# Designing a minibinder for a Trametes lytic polysaccharide monooxygenase

How can a bundle of helices hold a surface made largely of strands and loops? This site on a Trametes lytic polysaccharide monooxygenase mixes oily side chains with polar groups. Covering the former is usually favorable, while burying the latter costs energy unless new hydrogen bonds replace those made with water.

Target sequence: MKFALVFLALAGSALAQSPSIAIFAPSANTTVAAGSNLVVDIEKLPGLSGPSDVSVVIGLRTCGADCQAIAATGSVGAPLYKGDYSPQVVPGSGSTAAFQNYTVQVPATMPKGPALLAVGHFFLAGAALTPGSETVYTTVIVQ

Starting binder, 78 residues: SSEEAERYFNELIKIYYKKYGGNAKERYEAVKKLIKQYKKVAKRMEGGEQYQQILQRIKVLEKFLKKLEDEIKEEESQ

In silico complex, binder last:
């Protein structure tokens, strides 16, 4: 019942769109070491027709006490990766999902504790190829 | 939210109807396949915000599948 007031304020927001991608690695709340390499697996979700993929940015931000508040900003922070997103289905893998993996480095200066791993995704939607963006995230624990 | 997922899939399903164009049976099978794909996604994903969004998408798609089931019965009655 308390959600009714908050959702009335957000009911018509285009920012409430469901994303076309998901982060499959790392899993939520995976422990990562500052300074280490981290594999980020970004996969296309099932659908009729997805947008034309253009690029991603991958960032890692300290959350403090409230990762959800940081996620609501839509910010990825300073990028650990930026570049093309050209997901592929790998025949014979046992999966029909199109994906692309990236290796990023967790900054050596990253404070310990919860951090938000965020992916910003730039795409072209529909037959008109209208530019759009979306952000998805997961939480990791930095040690 | 649940409302966000429902709105998103209502628009996606409208495009699906136009794109496939087929009878209610054909659309039913396509949505059923989509539900199977989302359930595989849920099995590969544990916890977090996107996991909850995936579960809500499955719920919305299952509601739509029920609607298509009713449409099949109506078409078979004509």

All structures and binding effects here are computed estimates that await experimental confirmation. Each variant is made from and compared with the reference, the best design so far, which at first is the starting binder.

## L12I/Y20W/Q37W/M45K

Would L12I/Y20W/Q37W/M45K disrupt binding to the target?

Result: Yes, predicted binding is severely disrupted. In the reference, binder Leu12 and Tyr20 rest against target Leu48, binder Gln37 against target Pro46, and binder Met45 against target Phe24. The variant cannot be placed reliably. Bulky tryptophans or a charge beside the phenyl ring may fit poorly.

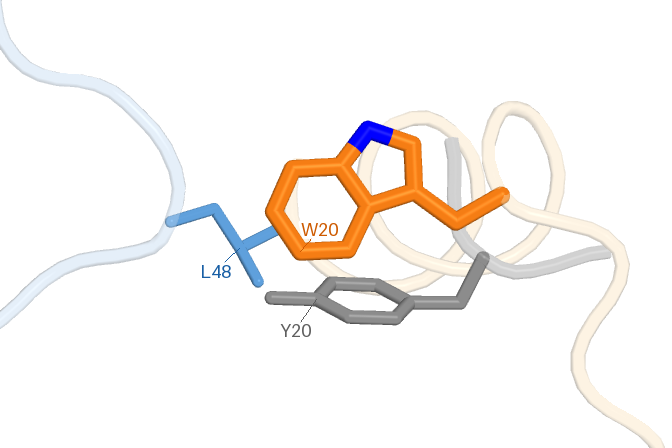
Y20W beside target Leu48, overlaid on the reference pose, with the old side chain gray, the new one orange and the target blue. These views use one predicted model apiece and draw its polar contacts as dashes; only those that persist from model to model count as bonds in the text.

## R7M/Y16V/Y20M/R44Y

How is binding affected by R7M/Y16V/Y20M/R44Y?

Result: Very negatively, the prediction says. No dependable binding arrangement emerges. The binder gives up the tyrosines covering target Leu48, along with its own Arg44, which lies against target Phe24 and forms a salt bridge with target Glu43. Tyrosine cannot supply that positive charge.

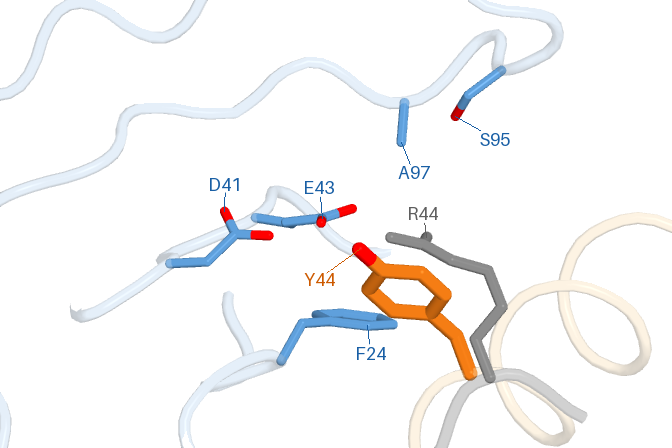
R44Y overlaid on the reference pose near target Phe24, Asp41 and Glu43.

## E4H/R7P/Q37Y/R44N

Does E4H/R7P/Q37Y/R44N reduce how well the binder holds onto the target?

Result: Yes, the predicted hold is greatly reduced. The new contacts are uncertain, but asparagine is too short and neutral to reproduce the salt bridge to target Glu43. Proline, lacking a backbone NH, may also distort the binder's first helix.

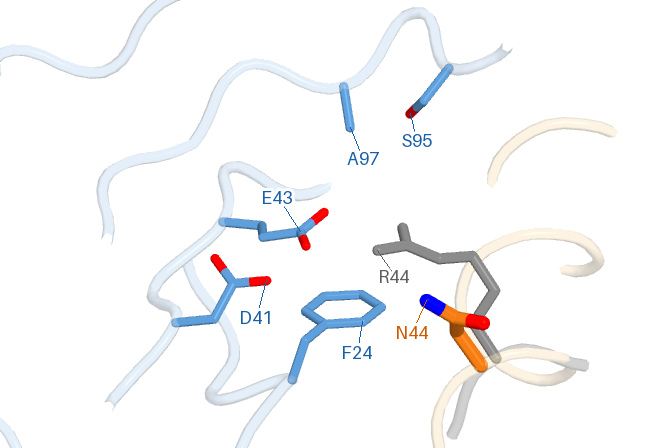
R44N superimposed on the reference pose beside target Phe24 and Glu43.

## A5G/Q50M/Q56E

If the A5G/Q50M/Q56E variant were made, would it lose grip on the target?

Result: Yes, its grip is expected to loosen sharply. Binder Gln50 hydrogen-bonds to the backbone of target Ile21 and Ile23, which a methionine side chain cannot mimic. The other positions have no steady target contact, though glycine could weaken the first helix. With no trustworthy pose, the cause remains open.

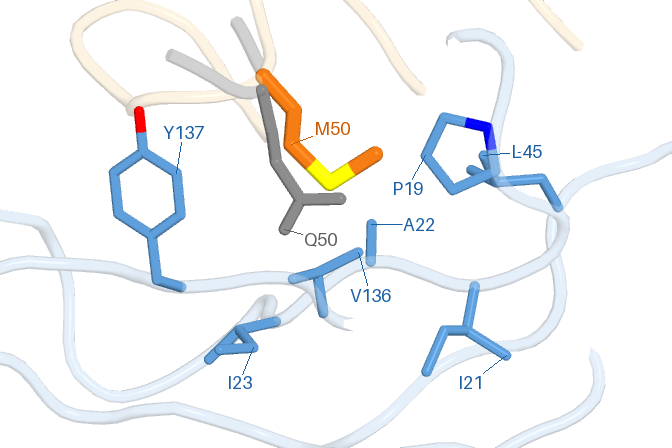
Q50M among target Ile21, Ala22, Ile23 and Val136.

## L12M/Y16K/L34M/R44Q

What does L12M/Y16K/L34M/R44Q do to recognition of the target?

Result: Predicted recognition suffers badly. The changes alter side chains covering target Pro46, Gly47 and Leu48 and remove the charge paired with target Glu43. Disturbing both areas may be why no convincing complex emerges.

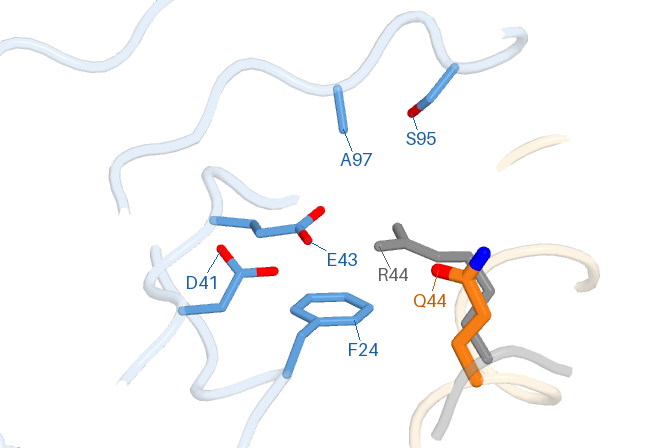
R44Q laid onto the reference pose near target Phe24 and Glu43.

## M45L/G48Q/E49L

Would M45L/G48Q/E49L disrupt binding?

Result: No, it enhances predicted binding and becomes the reference. Where glycine only grazes target Ala28, binder Gln48 hydrogen-bonds to target Thr138 and the backbone of target Ile23 and Pro26. Binder Leu45 keeps contact with target Phe24 and adds Ala22, while binder Leu49 covers target Thr138 as well as Tyr137. The pose shifts, and binder Ile15 meets target Leu48. Both hydrogen bonding and broader packing plausibly contribute.

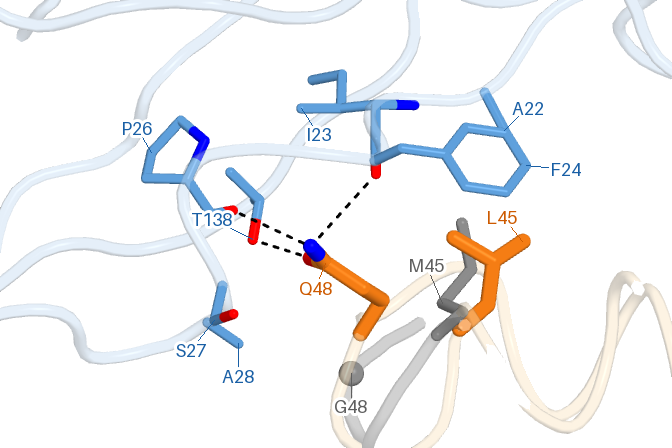
G48Q/M45L with target Ala22, Ile23, Phe24, Pro26 and Thr138.

## Y8F/N10K/I15E/K67M

How does binding respond to Y8F/N10K/I15E/K67M?

Result: Positively, by prediction, and these changes carry forward. Binder Glu15 preserves isoleucine's contact with target Leu48 and adds a hydrogen bond to target Ser49. A carbon stem with a polar tip seems suited to these neighbors. Binder Phe8 and Glu4 also bond through their backbones to target Ser18, while binder positions 10 and 67 still have no steady contact.

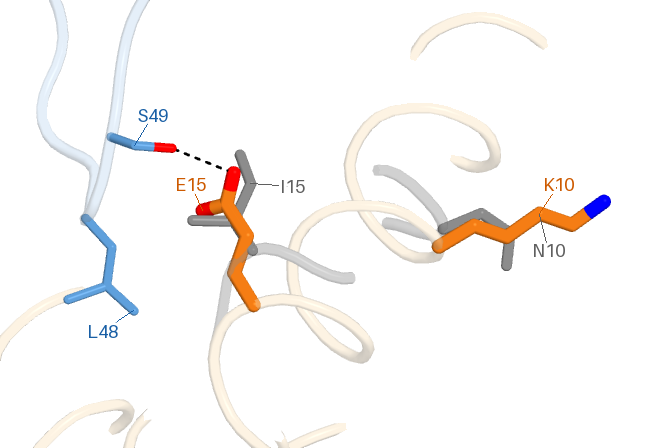
I15E/N10K with target Leu48 and Ser49.

## E4Q/E15L/L34Q/L45M

Does E4Q/E15L/L34Q/L45M weaken the binder's hold?

Result: Yes, the modelled hold is reduced. Binder position 4 loses target Ser18 and Pro19, and binder Leu15 cannot keep the hydrogen bond to target Ser49. Binder Gln34 only skims target Pro46, where leucine sits snugly. Binder Met45 retains leucine's partners, so the other changes seem likelier causes.

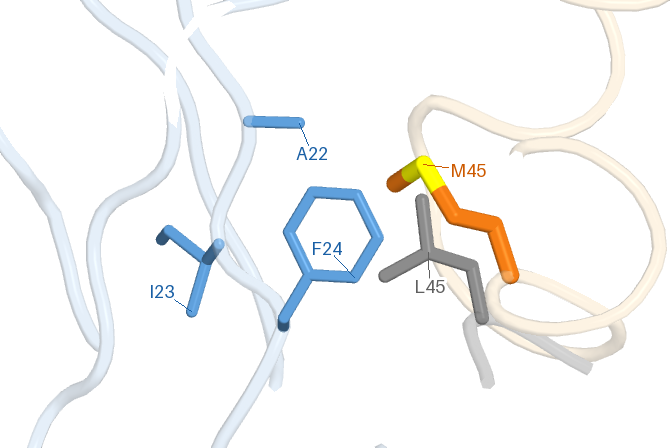
L45M beside target Ala22, Ile23 and Phe24.

## K19S/Y38W/L49G

Would a binder carrying K19S/Y38W/L49G lose grip?

Result: Yes, its predicted grip loosens greatly. The binder's small Ser19 and Gly49 hardly reach target Leu48 and Tyr137, respectively, which the longer originals cover. Binder Trp38 keeps tyrosine's hydrogen bond to the backbone of target Pro46 and adds contact with target Leu45. Lost packing is a plausible explanation, although tryptophan may carry its own cost.

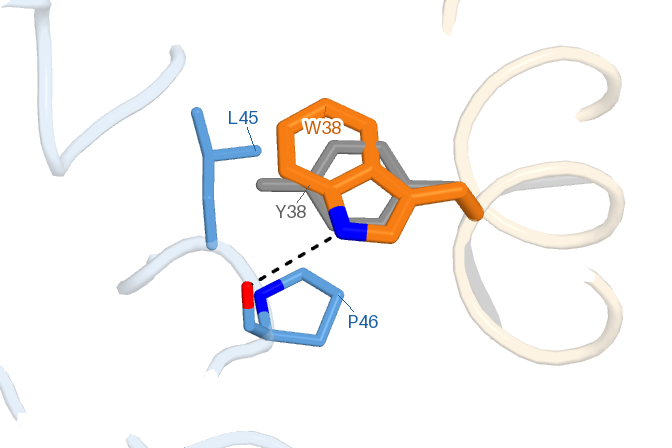
Y38W next to target Leu45 and Pro46.

## L34I/R44K/L49E/Q50N

How does L34I/R44K/L49E/Q50N influence recognition?

Result: Computed recognition suffers. Binder Lys44 stays on target Phe24 but, despite its charge, loses the salt bridge to Glu43. Binder Asn50, a carbon shorter than glutamine, loses the bonds to target Ile21 and Ile23. In the shifted pose, binder Ile34 meets target Gly47 instead of Pro46, while binder Glu49 still contacts target Tyr137.

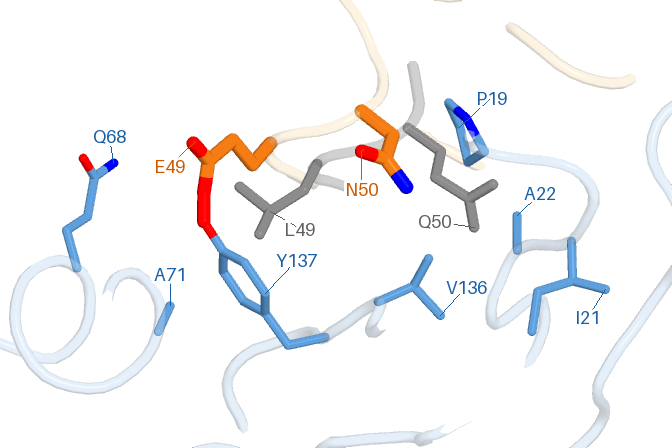
Q50N/L49E with target Pro19, Ile21, Val136 and Tyr137.

## R44K/Q50N/I54L/Q56K

Would R44K/Q50N/I54L/Q56K disrupt binding to the target?

Result: Yes, modelled binding is heavily disrupted. Again the pose moves, and the salt bridge to target Glu43 and binder position 50's hydrogen bonds disappear. Binder Leu54 still meets target Leu45, and binder Lys56 has no lasting contact. The contacts do not explain why this loss exceeds the previous one.

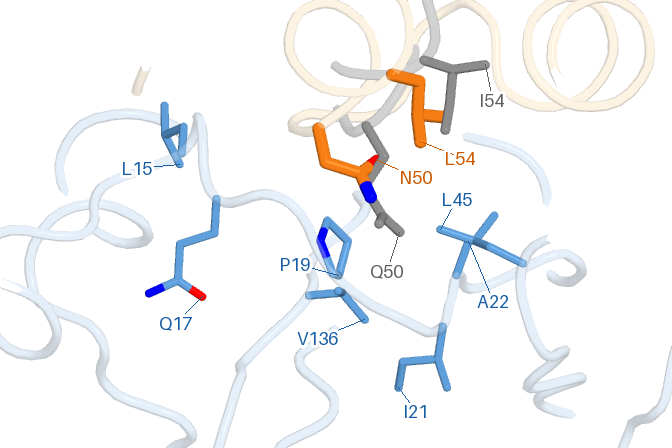
Q50N/I54L near target Pro19, Ala22, Leu45 and Val136.

## L12V/K14A/G47N/E71V

How is binding affected by L12V/K14A/G47N/E71V?

Result: Positively in the prediction, making this the new reference. Binder Asn47 forms a backbone-to-backbone hydrogen bond with target Ala28, which glycine only brushes. Asparagine may favor a loop shape that permits this bond. Binder Val12 lightly touches target Leu48, and binder Glu11 bonds to target Ser18 as binder Glu4 loses its bond there. Binder positions 14 and 71 make no steady contact, and no single change can take the credit.

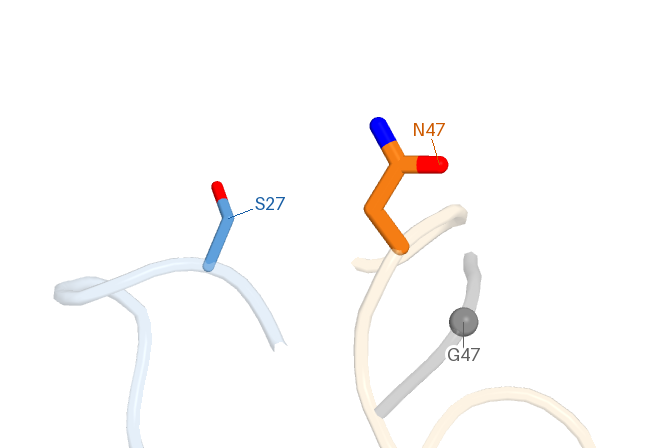
G47N beside target Ser27.

## F8H/E15F/R57L

Does F8H/E15F/R57L reduce the hold on the target?

Result: Yes, the computed hold is far weaker. Binder Phe15 loses glutamate's contacts with target Leu48 and Ser49, and binder Leu57 cannot replace arginine's hydrogen bond to the backbone of target Pro19. The binder shifts, with its His8 meeting target Met1 instead of Ser18 and Leu48, and its Leu57 meeting target Leu15. These new contacts apparently compensate poorly.

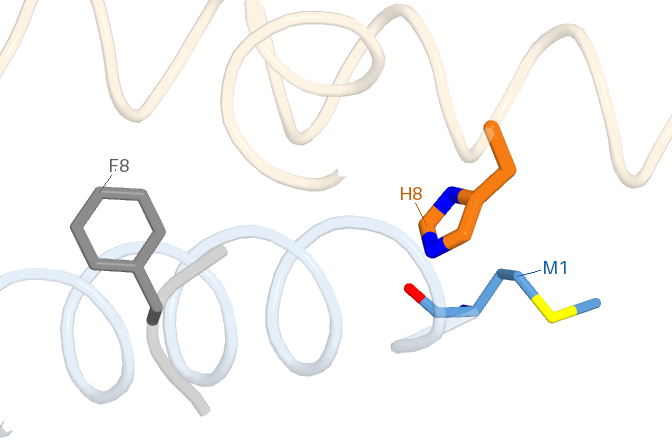
F8H near target Met1, with the old binder laid onto the new pose.

## F8A/L45F/Q50K/Q53M

If F8A/L45F/Q50K/Q53M were made, would the binder lose grip?

Result: Yes, a much looser grip is expected. No reliable pose is found, so the reasons are tentative. Alanine removes the ring lying against target Ser18 and Leu48, phenylalanine may crowd target Phe24, and lysine lacks the amide that bonds to target Ile21 and Ile23.

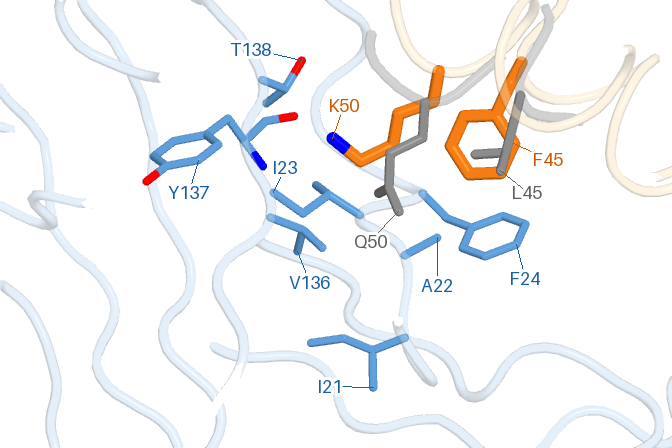
Q50K/L45F overlaid on the reference pose near target Ile21, Ile23 and Phe24.

## Q37D/Q48I/R57Q

What effect does Q37D/Q48I/R57Q have on recognition?

Result: Predicted recognition falls steeply. The variant's placement is uncertain, but isoleucine cannot make binder Gln48's side-chain hydrogen bonds to target Ile23, Pro26 and Thr138. Binder Gln57 may also fall short of target Pro19, and binder Asp37 would bring a charge near nonpolar target Pro46.

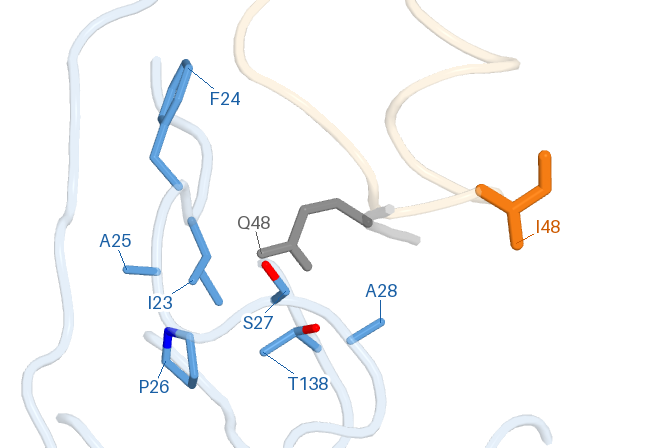
Q48I superimposed on the reference pose among target Ile23, Pro26, Ser27 and Thr138.

## L34F/Y38I/R44Y/I54W

Would L34F/Y38I/R44Y/I54W interfere with binding?

Result: Yes, predicted binding is far poorer. No well-defined complex emerges. The changes remove the hydroxyl that bonds to the backbone of target Pro46 and the charge that pairs with target Glu43. The large rings at binder positions 34 and 54 may also crowd target Leu45, Pro46 and Gly47.

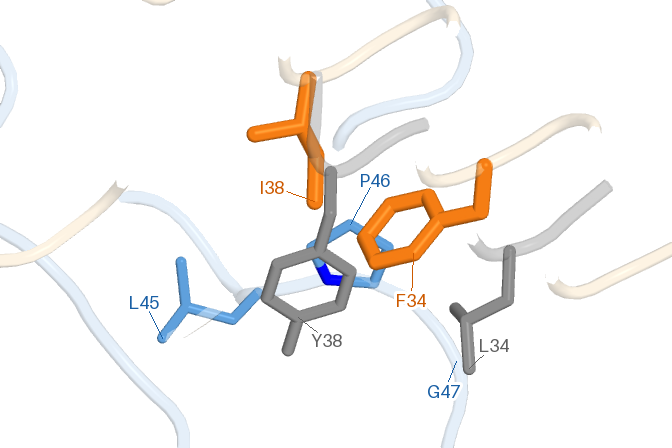
L34F/Y38I laid onto the reference pose beside target Leu45, Pro46 and Gly47.

## E4K/E11D/V12A/E15K

How does binding fare with E4K/E11D/V12A/E15K?

Result: It is predicted to weaken. The pose shifts, and binder positions 4, 11 and 15 lose their respective contacts with target Pro19, Ser18, and Leu48 and Ser49. Binder Ala12 merely grazes target Phe3. Aspartate may lack the reach of glutamate, and lysine's charged tip cannot accept hydrogen bonds from serine.

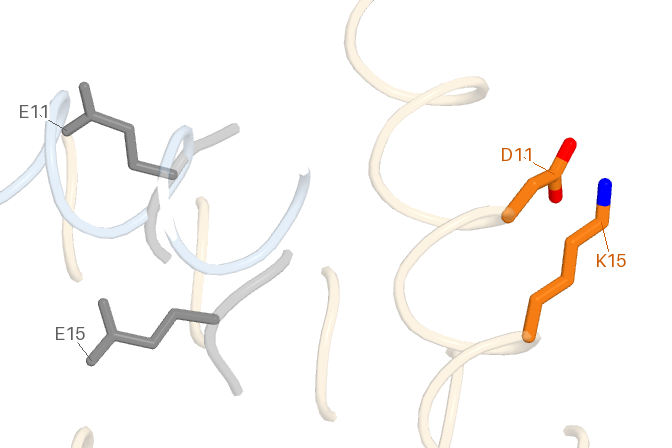
E15K/E11D with the old binder laid onto the new pose and no target residue near enough to draw.

## R7E/Q50N/R57K

Does R7E/Q50N/R57K reduce how well the binder holds on?

Result: No, the predicted hold is about the same, and the reference stays. Binder Asn50 again loses glutamine's hydrogen bonds, and binder Glu7 touches target Ala16 without arginine's bond. However, binder Lys57 keeps the bond to target Pro19 and adds one to Ser18, while binder Leu49 gains target Ala28. These gains may offset the losses, so binder Gln50 is not indispensable in every setting.

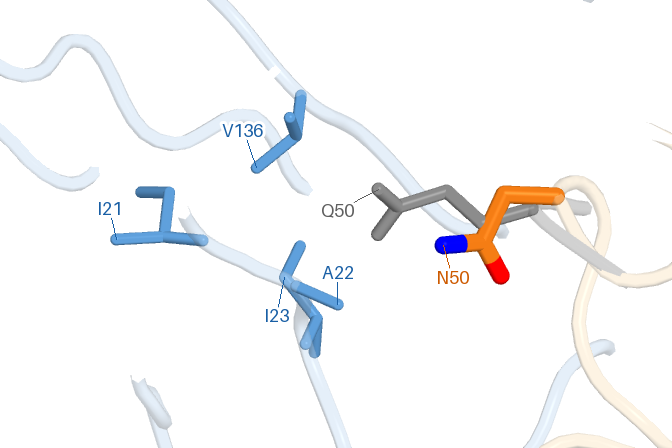
Q50N with target Ile21, Ala22, Ile23 and Val136.

## The resulting design

The best design is the reference established by L12V/K14A/G47N/E71V, which also carries M45L/G48Q/E49L and Y8F/N10K/I15E/K67M. It is predicted to bind far better than the starting binder, with a confidently modelled interface.

Final sequence: SSEEAERFFKEVIAEYYKKYGGNAKERYEAVKKLIKQYKKVAKRLENQLQYQQILQRIKVLEKFLKMLEDVIKEEESQ

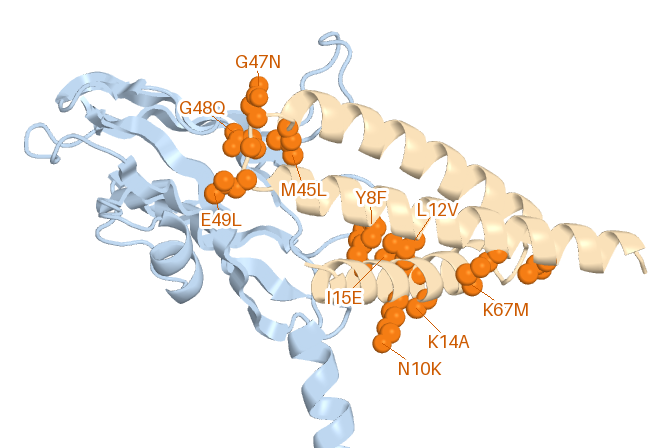
The whole final complex, with the target pale blue, the binder pale orange and side chains that differ from the start as orange spheres.

## What this target wants from a binder

The predictions favor polar groups that reach the target's exposed backbone, flanked by nonpolar packing. Because the changes come in groups, preferences at individual positions are inferences.

Around the binder's second loop, they favor Gln48 and Gln50, whose long amides bond to the target backbone at Ile21, Ile23 and Pro26, and binder Asn47, whose backbone meets target Ala28. Nearby, binder Val41 and Leu45 cover target Phe24, and binder Leu49 covers target Tyr137. Binder Arg44 supplies both packing and a salt bridge to target Glu43.

Against target Leu45 through Gly47, the favored binder residues are medium-sized aliphatic Leu34 and Ile54, neutral Gln37, and Tyr38, an aromatic hydrogen-bond donor. Binder Phe8 packs against target Ser18 and Leu48, while binder Glu11 and Glu15 offer long acceptors to target Ser18 and Ser49. Binder position 57 suits a long donor, arginine or possibly lysine, for the backbone of target Pro19.

The predictions argue against swapping these hydrogen-bonding side chains for nonpolar ones, replacing binder Arg44, stripping binder Phe8 or Leu49 down to small residues, crowding the target's Pro46 loop with extra rings, or putting proline or glycine in the binder's first helix.